# A nanobody against an ACT domain-containing protein

The starting design was a 113-residue nanobody set against the strands of an ACT domain-containing protein from Eubacteriales. Every structure and binding effect described here was a computational prediction, not a measurement.

Target sequence: MQLQQISVFLENKSGRLSRVTQLLKESDIDILALCVADSNEYGILRMIVDKPAKAMEELEKAKFTVSLTQVIGVAIPDNAGGLSTVIELLAKQHISMEYIYAFTSRKIGEAIIILRVEDTQSAIDILTSHNVKLITHKEFLRE

Starting nanobody: QVQLVESGGGLVQPGRSLRLSCAASGYTLKYDLLAWYRQAPGKQRELVASISSSGYTNYADSVKGRFTISRDNGKNTVYLQMNSLKPEDTAVYYCNVIDLNYWGQGTQVTVSS

Here is the predicted structure of the unmutated complex.
């Protein structure tokens, strides 16, 4: 039920994002979703890729500081109410959300969100029990 | 509640060593990118060292060969061994869980004769 996100520490160094994307291209690894978070201190790249184990190996060989992070993929209606329903459900159950990013699904009327939460298994159990559609890695590849 | 607590700072003479510790509670560090940052008065925070979940490390040029970052996942703790300290190393040192932007409160290191 969980997705594996690759988290890449970009530091404050210019050109590191382009080095990552070039390395993945050369390694025949597709980026399925990404988000770059930037602060005054550093940037971090968050990615879902088709071959996470290979991506980790190649990025570590290239001396990037990387980790695999467990995240939840959720399919929601592509309207204002879809996201708020998920957020409210987790809030009622006191599940802390660390961050979220979203993108448009290939399926019309649907958006996909990526959630990082403190307690991943509890969030999965709550969402599943309320019939919220979770996206597996295999399903995400068909997107 | 997640808490990061740095310790091990203090006043030391140039050339001496200190070992900083950052212990986490309410959160398991094992799978995360971890860093030490420092901030001298009137300056921006700067990266000192980082360590991946697999143990790969990176260092600022100003500390290479003198500082060593390490992690002990069994104690849920990240360390910074600081050798050959210089007055320029005087700063508040912070540990950081990179992906979550969690910061400790900092520990003061002062290197002065």
């Amino acid at each position: 039920m969980q997705l594996q996100q690759i988290s890449v520490f970009l530091e404050n160094k210019s050109g590191r994002l382009s080095r990552v994307t070039q390395l993945l291209k050369e390694s025949d690894i597709d980026i399925l979703a990404l988000c770059v978070a930037d602060s005054n201190e550093y940037g971090i790249l968050r990615m879902i890729v088709d071959k996470p184990a290979k991506a980790m190996e190649e990025l570590e060989k290239a001396k990037f500081t990387v980790s695999l992070t467990q995240v939840i993929g959720v399919a929601i209606p592509d309207n204002a109410g879809g996201l708020s329903t998920v957020i409210e459900l987790l809030a009622k159950q006191h599940i802390s959300m660390e961050y979220i990013y979203a993108f448009t699904s290939r399926k019309i009327g649907e958006a996909i969100i990526i959630l990082r939460v403190e307690d991943t298994q509890s969030a999965i159990d709550i969402l599943t029990s309320h019939n919220v559609k979770l996206i597996t890695h295999k399903e995400f590849l068909r997107e | 509640q997640v808490q990061l607590v740095e310790s091990g700072g203090g006043l030391v003479q140039p050339g001496r060593s200190l070992r900083l510790s950052c212990a986490a509670s309410g959160y398991t560090l094992k799978y995360d990118l971890l860093a030490w940052y420092r901030q001298a008065p009137g300056k921006q925070r700067e990266l000192v060292a980082s360590i991946s979940s697999s143990g790969y490390t990176n260092y600022a040029d100003s500390v290479k060969g003198r500082f060593t970052i390490s992690r002990d996942n069994g104690k849920n703790t990240v360390y910074l061994q600081m050798n050959s300290l210089k007055p320029e190393d005087t700063a508040v040192y912070y540990c950081n869980v990179i992906d979550l932007n969690y910061w400790g409160q900092g520990t003061q290191v002062t290197v002065s004769s």

Numbering runs sequentially along each chain, without an antibody scheme, and all substitutions were in the binder.

In CDR3, Asp99 formed salt bridges with target Arg46 and Arg116, while Ile98 rested against target Phe9 and Tyr42. In CDR1, Tyr27 and Asp32 also engaged Arg116, and Leu33 covered target Ser7 and the Thr65–Ser67 stretch. In CDR2, Ser54 hydrogen-bonded to target Glu60.

## Mutant 1

When glutamate in place of Leu33, aspartate in place of Ser53 and alanine in place of Ser54 were modeled, the complex was greatly destabilized. No reliable pose emerged. Two carboxylates facing the uncharged target strand around Val66 may have been costly to bury, and alanine lacked a hydroxyl for target Glu60.

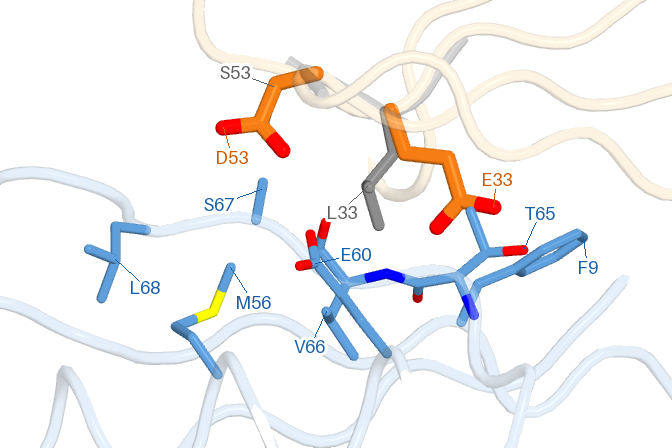
Glu33 and Asp53 laid onto the earlier pose near target Phe9 and Thr65–Leu68, with old side chains gray, new ones orange and target residues blue. These views use one predicted model apiece and draw its polar contacts as dashes; a bond that most other predictions lack is treated as absent in the text.

## Mutant 2

The mutant with phenylalanine in place of Tyr31, tyrosine in place of Ser54 and phenylalanine in place of Tyr56 lost predicted affinity. Phe31 remained peripheral, Tyr54 lay against target Met56 and Leu68, and Phe56 met target Glu60. The added packing perhaps failed to repay the loss of serine's hydrogen bond to Glu60.

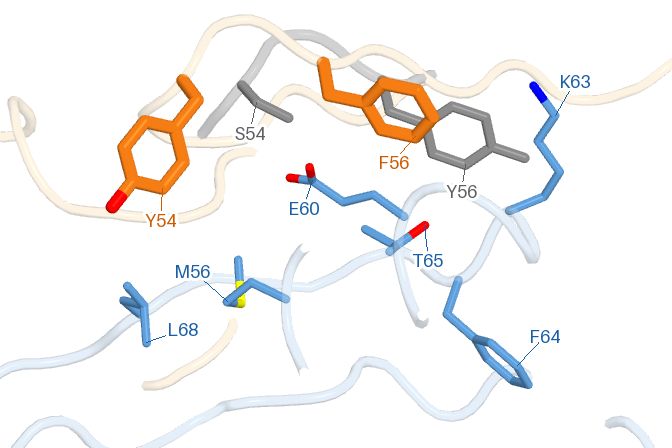
Tyr54 and Phe56 near target Met56, Glu60, Lys63 and Leu68.

## Mutant 3

Glycine in place of Ser52, threonine in place of Ser53 and phenylalanine in place of Tyr56 increased the binder's predicted affinity. Position 53 had only grazed the target. It now paired backbone to backbone with target Val66, rested on Ser67 and hydrogen-bonded to the Leu68 backbone. Phe56 settled against target Glu60 and Lys63, while Gly52 made little contact.

Binder Tyr31 also gained a backbone hydrogen bond to target Thr69, and Asp99 a hydrogen bond to target Ser7. CDR2 seemed better seated, though no single substitution could be credited. This became the running best.

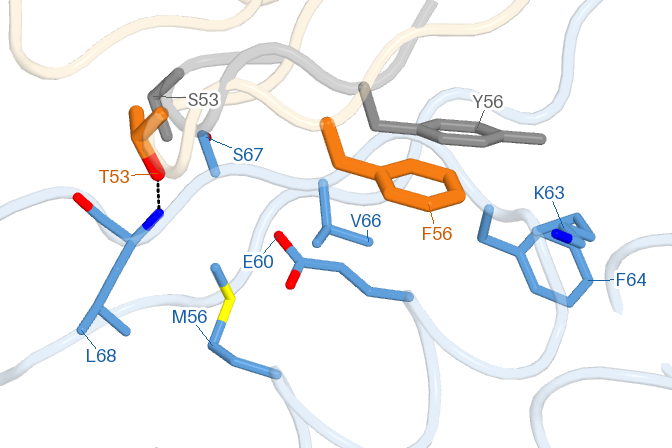
Thr53 and Phe56 near target Glu60, Lys63 and Val66–Leu68.

## Mutant 4

The computed effect of phenylalanine in place of Leu33, glycine in place of Ser54 and aspartate in place of Asn96 was strongly negative. Phe33 reached further, to target Val8 and Ile44, and Asp96 hydrogen-bonded to target Tyr42. However, Gly54 gave up the bond to target Glu60, and framework contacts with target Glu11 and Glu41 disappeared. The larger ring may have shifted the binder.

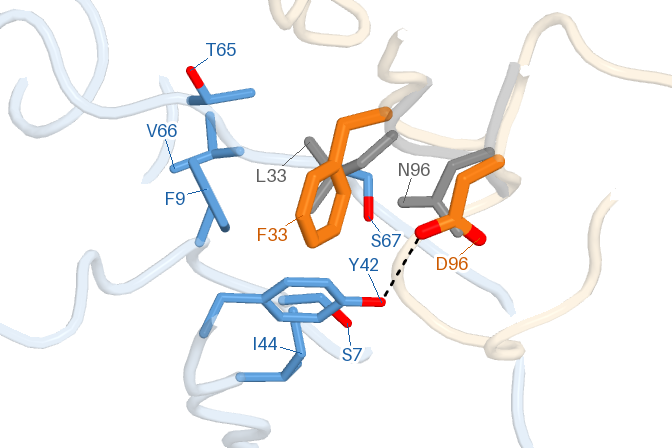
Phe33 and Asp96 near target Ser7, Phe9, Tyr42 and Ile44.

## Mutant 5

The mutant with proline in place of Leu100 was judged equivalent to the running best in predicted binding. Leucine had touched target Glu98, Tyr99 and Arg116, whereas proline reached only Glu98. Neighboring Asp99 lost hydrogen bonds, including its backbone bond to target Arg46, but kept its salt bridges, which may explain the tolerance. Leucine was retained.

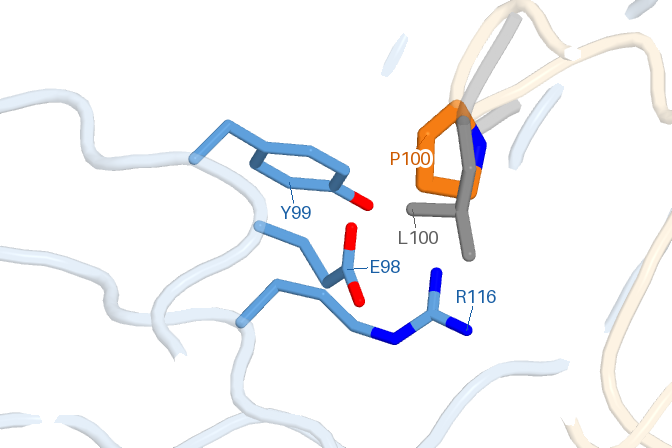
Pro100 near target Glu98, Tyr99 and Arg116.

## Mutant 6

With isoleucine in place of Leu33, predicted affinity rose far above the running best. Isoleucine kept the contacts with target Phe9 and Thr65–Ser67 and dropped the one with Ser7, so the contacts alone did not explain the gain. Its β-branched shape may have fitted the surface better or steadied the binder's own strand. Ile33 was carried forward in the new running best.

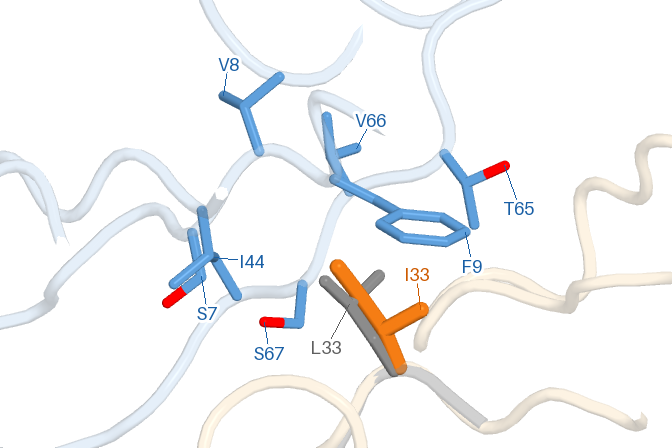
Ile33 near target Ser7, Phe9 and Thr65–Ser67.

## Mutant 7

Modeling glutamine in place of Asp32, threonine in place of Asn58 and glutamate in place of Asp99 greatly destabilized the complex. Gln32 lost the salt bridge to target Arg116, and Glu99, although still acidic, bridged neither Arg46 nor Arg116. Thr58 kept a hydrogen bond to target Thr65 but lost the one to the Lys63 backbone. Binder Tyr27 also left Arg116, and the abandoned arginines offered a plausible explanation.

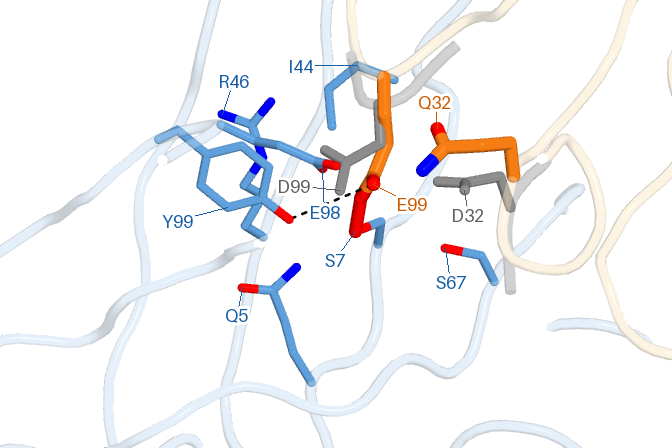
Gln32 and Glu99 near target Ser7, Arg46, Glu98 and Tyr99.

## Mutant 8

The mutant with arginine in place of Ile33, threonine in place of Ser50 and tyrosine in place of Asp99 lost much of its predicted affinity. It could not be placed with confidence. Arginine probably brought unwelcome length and charge beside target Phe9, while tyrosine removed the charge that had paired with the target's arginines.

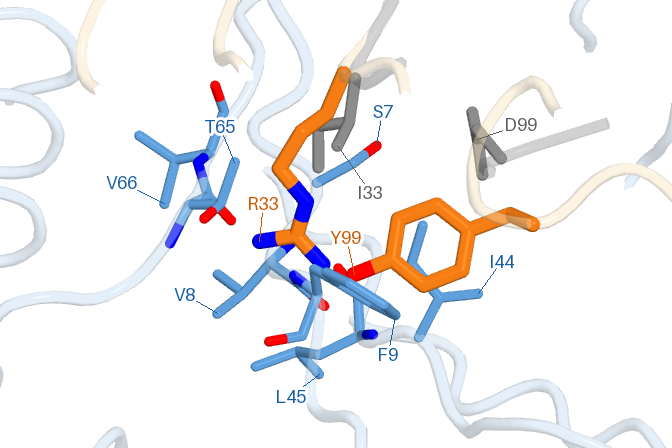
Arg33 and Tyr99 laid onto the earlier pose near target Ser7, Phe9, Ile44 and Thr65.

## Mutant 9

Leucine in place of each of Tyr31, Phe56 and Asn101 decreased the binder's predicted affinity. Leu31 lost the backbone hydrogen bond to target Thr69, and Leu56 reached target Glu60 but no longer Lys63. Leu101 exchanged a hydrogen bond to target Tyr42 for simple packing. New framework contacts with target Phe9 and Tyr42 apparently did not compensate.

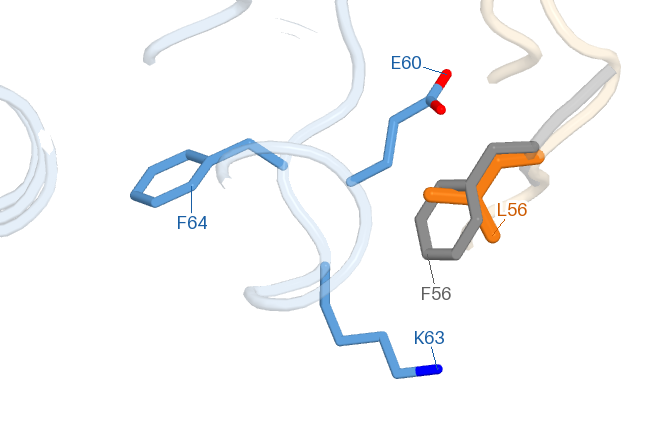
Leu56 near target Glu60, Lys63 and Phe64.

## Mutant 10

The predicted effect of glutamate in place of Tyr31 was neutral. Glu31 preserved the backbone bond to target Thr69, leaned on Thr69 and Gln70, and hydrogen-bonded to the Gln70 backbone. Those gains may have been offset by hydrogen bonds lost between binder Asn96 and target Tyr42, and binder Asp99 and target Ser7. Tyrosine stayed.

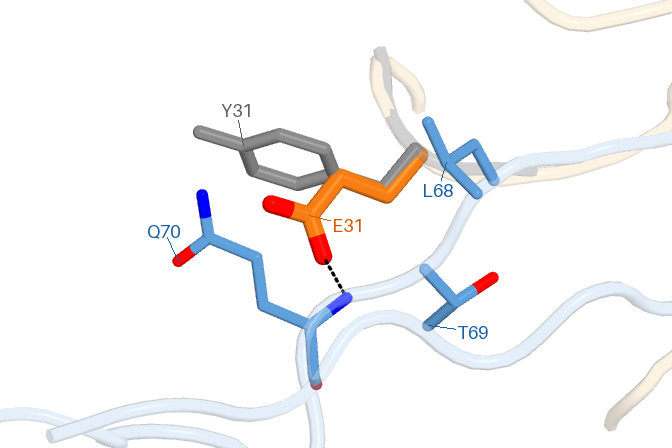
Glu31 near target Leu68, Thr69 and Gln70.

## Mutant 11

With phenylalanine in place of Ile33, asparagine in place of Phe56 and glutamate in place of Asp99, predicted binding was judged far worse. This time Glu99 kept its salt bridges, so charge pairing was not sufficient. Phe33 spread to target Ser7 and Ile44, and Asn56 lost target Lys63. Binder Tyr31 and Thr53 lost their bonds to target Thr69 and Leu68, suggesting that added bulk had pried the binder from that strand.

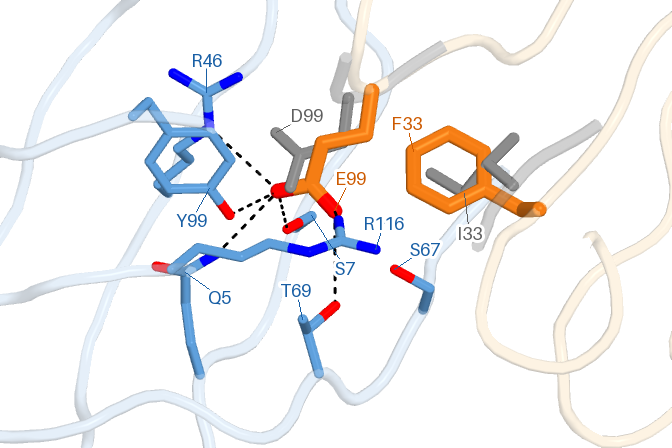
Phe33 and Glu99 near target Gln5, Ser7, Arg46 and Arg116.

## Mutant 12

With serine in place of Asp32, asparagine in place of Ser54 and tyrosine in place of Asn96, expected affinity sank far below the running best. The model found no dependable arrangement. The original residues had made polar links to target Arg116, Glu60 and Tyr42, respectively, and disturbing them together may have been too much.

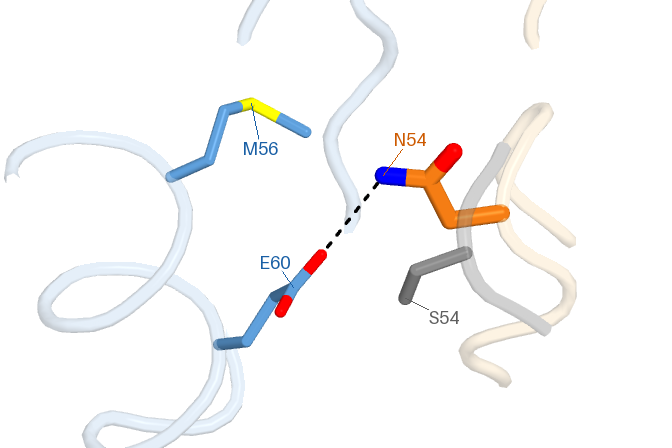
Asn54 near target Met56 and Glu60.

## Mutant 13

When tyrosine in place of Ser50, serine in place of Asp99 and arginine in place of Tyr102 were modeled, the complex was severely destabilized. Tyr50 traded a hydrogen bond with target Thr65 for one with Glu11, and Arg102 formed a salt bridge with target Glu98. Ser99, however, kept only the backbone bond to target Arg46, and binder Tyr27 and Asp32 both released target Arg116. The new salt bridge seemed a poor replacement for that network.

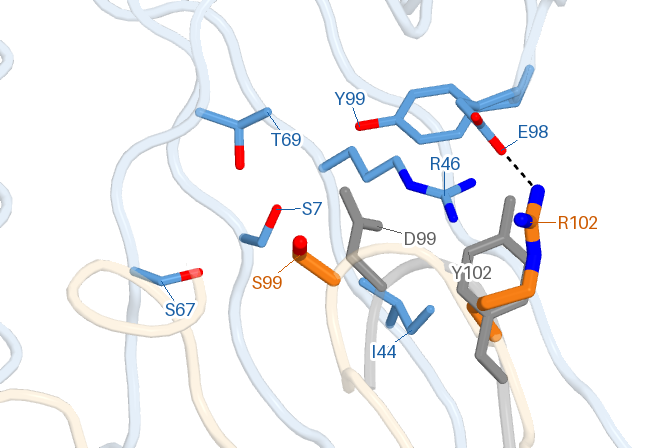
Ser99 and Arg102 near target Arg46, Glu98 and Tyr99.

## Mutant 14

The mutant with tryptophan in place of Asp32, phenylalanine in place of Ile33 and asparagine in place of Ser54 suffered a large loss of predicted affinity. Its pose was uncertain. Adjacent aromatic rings may have crowded the interface, and tryptophan could not supply a salt bridge to target Arg116.

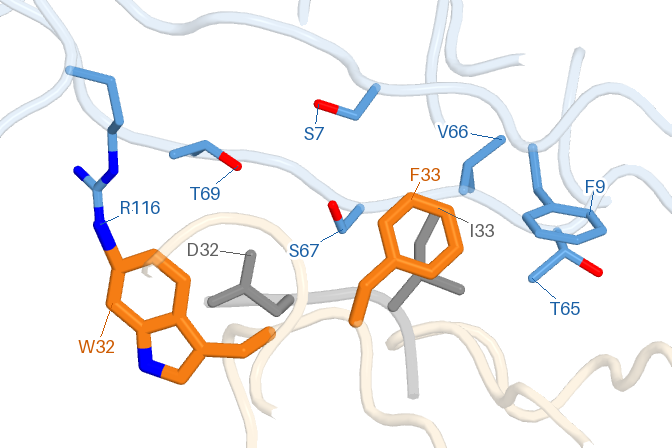
Trp32 and Phe33 near target Phe9, Thr65–Ser67 and Arg116.

## Mutant 15

Leucine in place of Ile33, serine in place of Thr53 and tyrosine in place of Phe56 decreased the binder's predicted affinity. All three restored starting residues. Ser53 and Tyr56 kept their predecessors' contacts, so those contacts did not require threonine or phenylalanine. Leu33 touched target Ser7 again, while the bonds from binder Tyr31 to target Thr69 and binder Asp99 to Ser7 vanished. The decline fitted the preference for isoleucine in mutant 6.

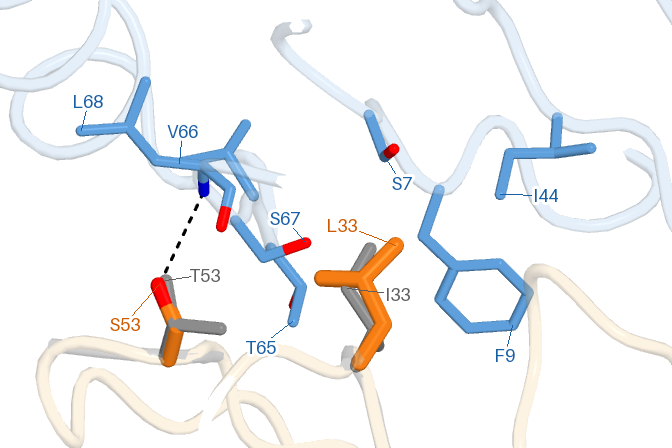
Leu33 and Ser53 near target Ser7, Phe9 and Thr65–Leu68.

## Mutant 16

The computed effect of aspartate in place of Tyr27 was neutral. Tyrosine had hydrogen-bonded to target Arg116, but the shorter aspartate made no lasting contact. That bond appeared dispensable, perhaps because binder Asp32 and Asp99 still held the arginine. The running best was unchanged.

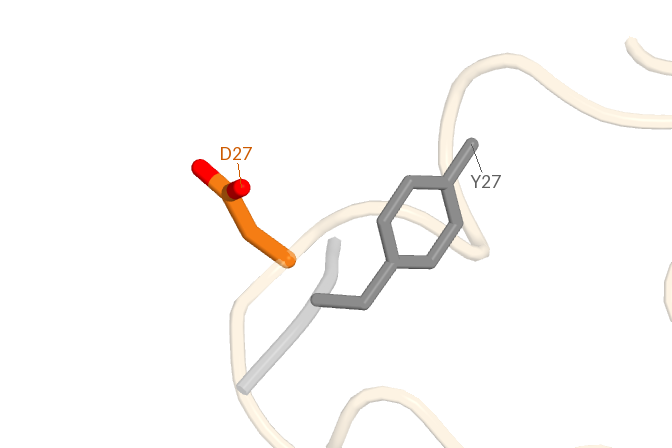
Asp27 with the old binder laid onto the new pose, and no target residue near enough to draw.

## Mutant 17

With glycine in place of Asp32, arginine in place of Ile33 and tryptophan in place of Phe56, predicted binding was judged far worse. No trustworthy pose was obtained. Glycine removed a charged partner of target Arg116, and arginine again replaced a compact hydrophobic side chain facing target Phe9. Either could have contributed, and tryptophan's role remained unknown.

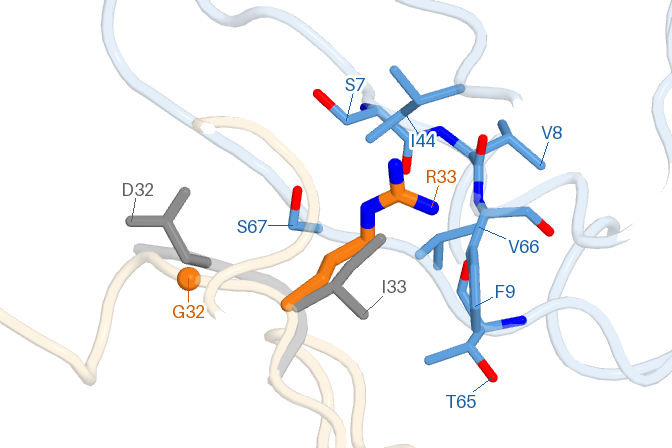
Gly32 and Arg33 laid onto the earlier pose near target Ser7, Phe9 and Thr65–Ser67.

## The final design

Mutant 6 was the overall best, carrying Ile33, Gly52, Thr53 and Phe56. Its interface was modeled confidently, and its predicted binding was far better than the starting design's.

Final nanobody: QVQLVESGGGLVQPGRSLRLSCAASGYTLKYDILAWYRQAPGKQRELVASIGTSGFTNYADSVKGRFTISRDNGKNTVYLQMNSLKPEDTAVYYCNVIDLNYWGQGTQVTVSS

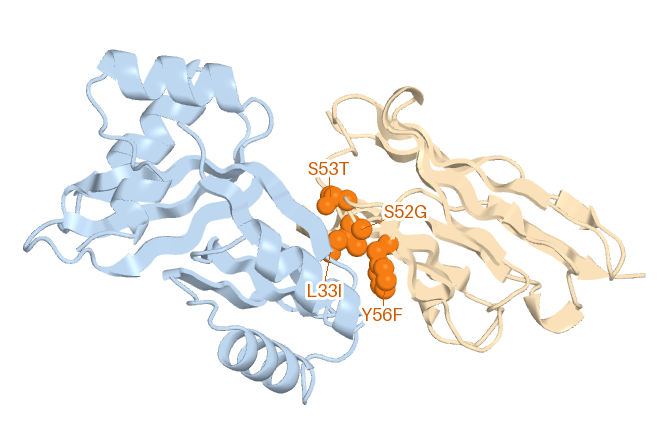
The whole final complex, with the target pale blue, the binder pale orange and side chains that differ from the start as orange spheres.

## What this target wants from a binder

The clearest preference in the predictions was for a compact, β-branched hydrophobic side chain at binder position 33, facing target Phe9 and Thr65–Ser67. Isoleucine beat leucine on its own, and every mutant with an aromatic or charged residue there fared far worse.

The predictions also favored aspartates at binder positions 32 and 99, facing target Arg116 and, for Asp99, Arg46. In CDR2 they favored Gly52, Thr53 and Phe56 as a set, seated along target Val66–Leu68 and against Glu60 and Lys63, with a small hydroxyl-bearing residue at 54 for Glu60. These positions were only changed in combination, so their individual importance was less certain. Binder Ile98 lay against target Phe9, Tyr42 and Ile44 but was never varied.

Binder positions 27, 31 and 100 each tolerated a substitution without predicted gain. The changes to avoid were bulk or charge at 33, replacement of either aspartate, and extra packing bought at the expense of established polar links.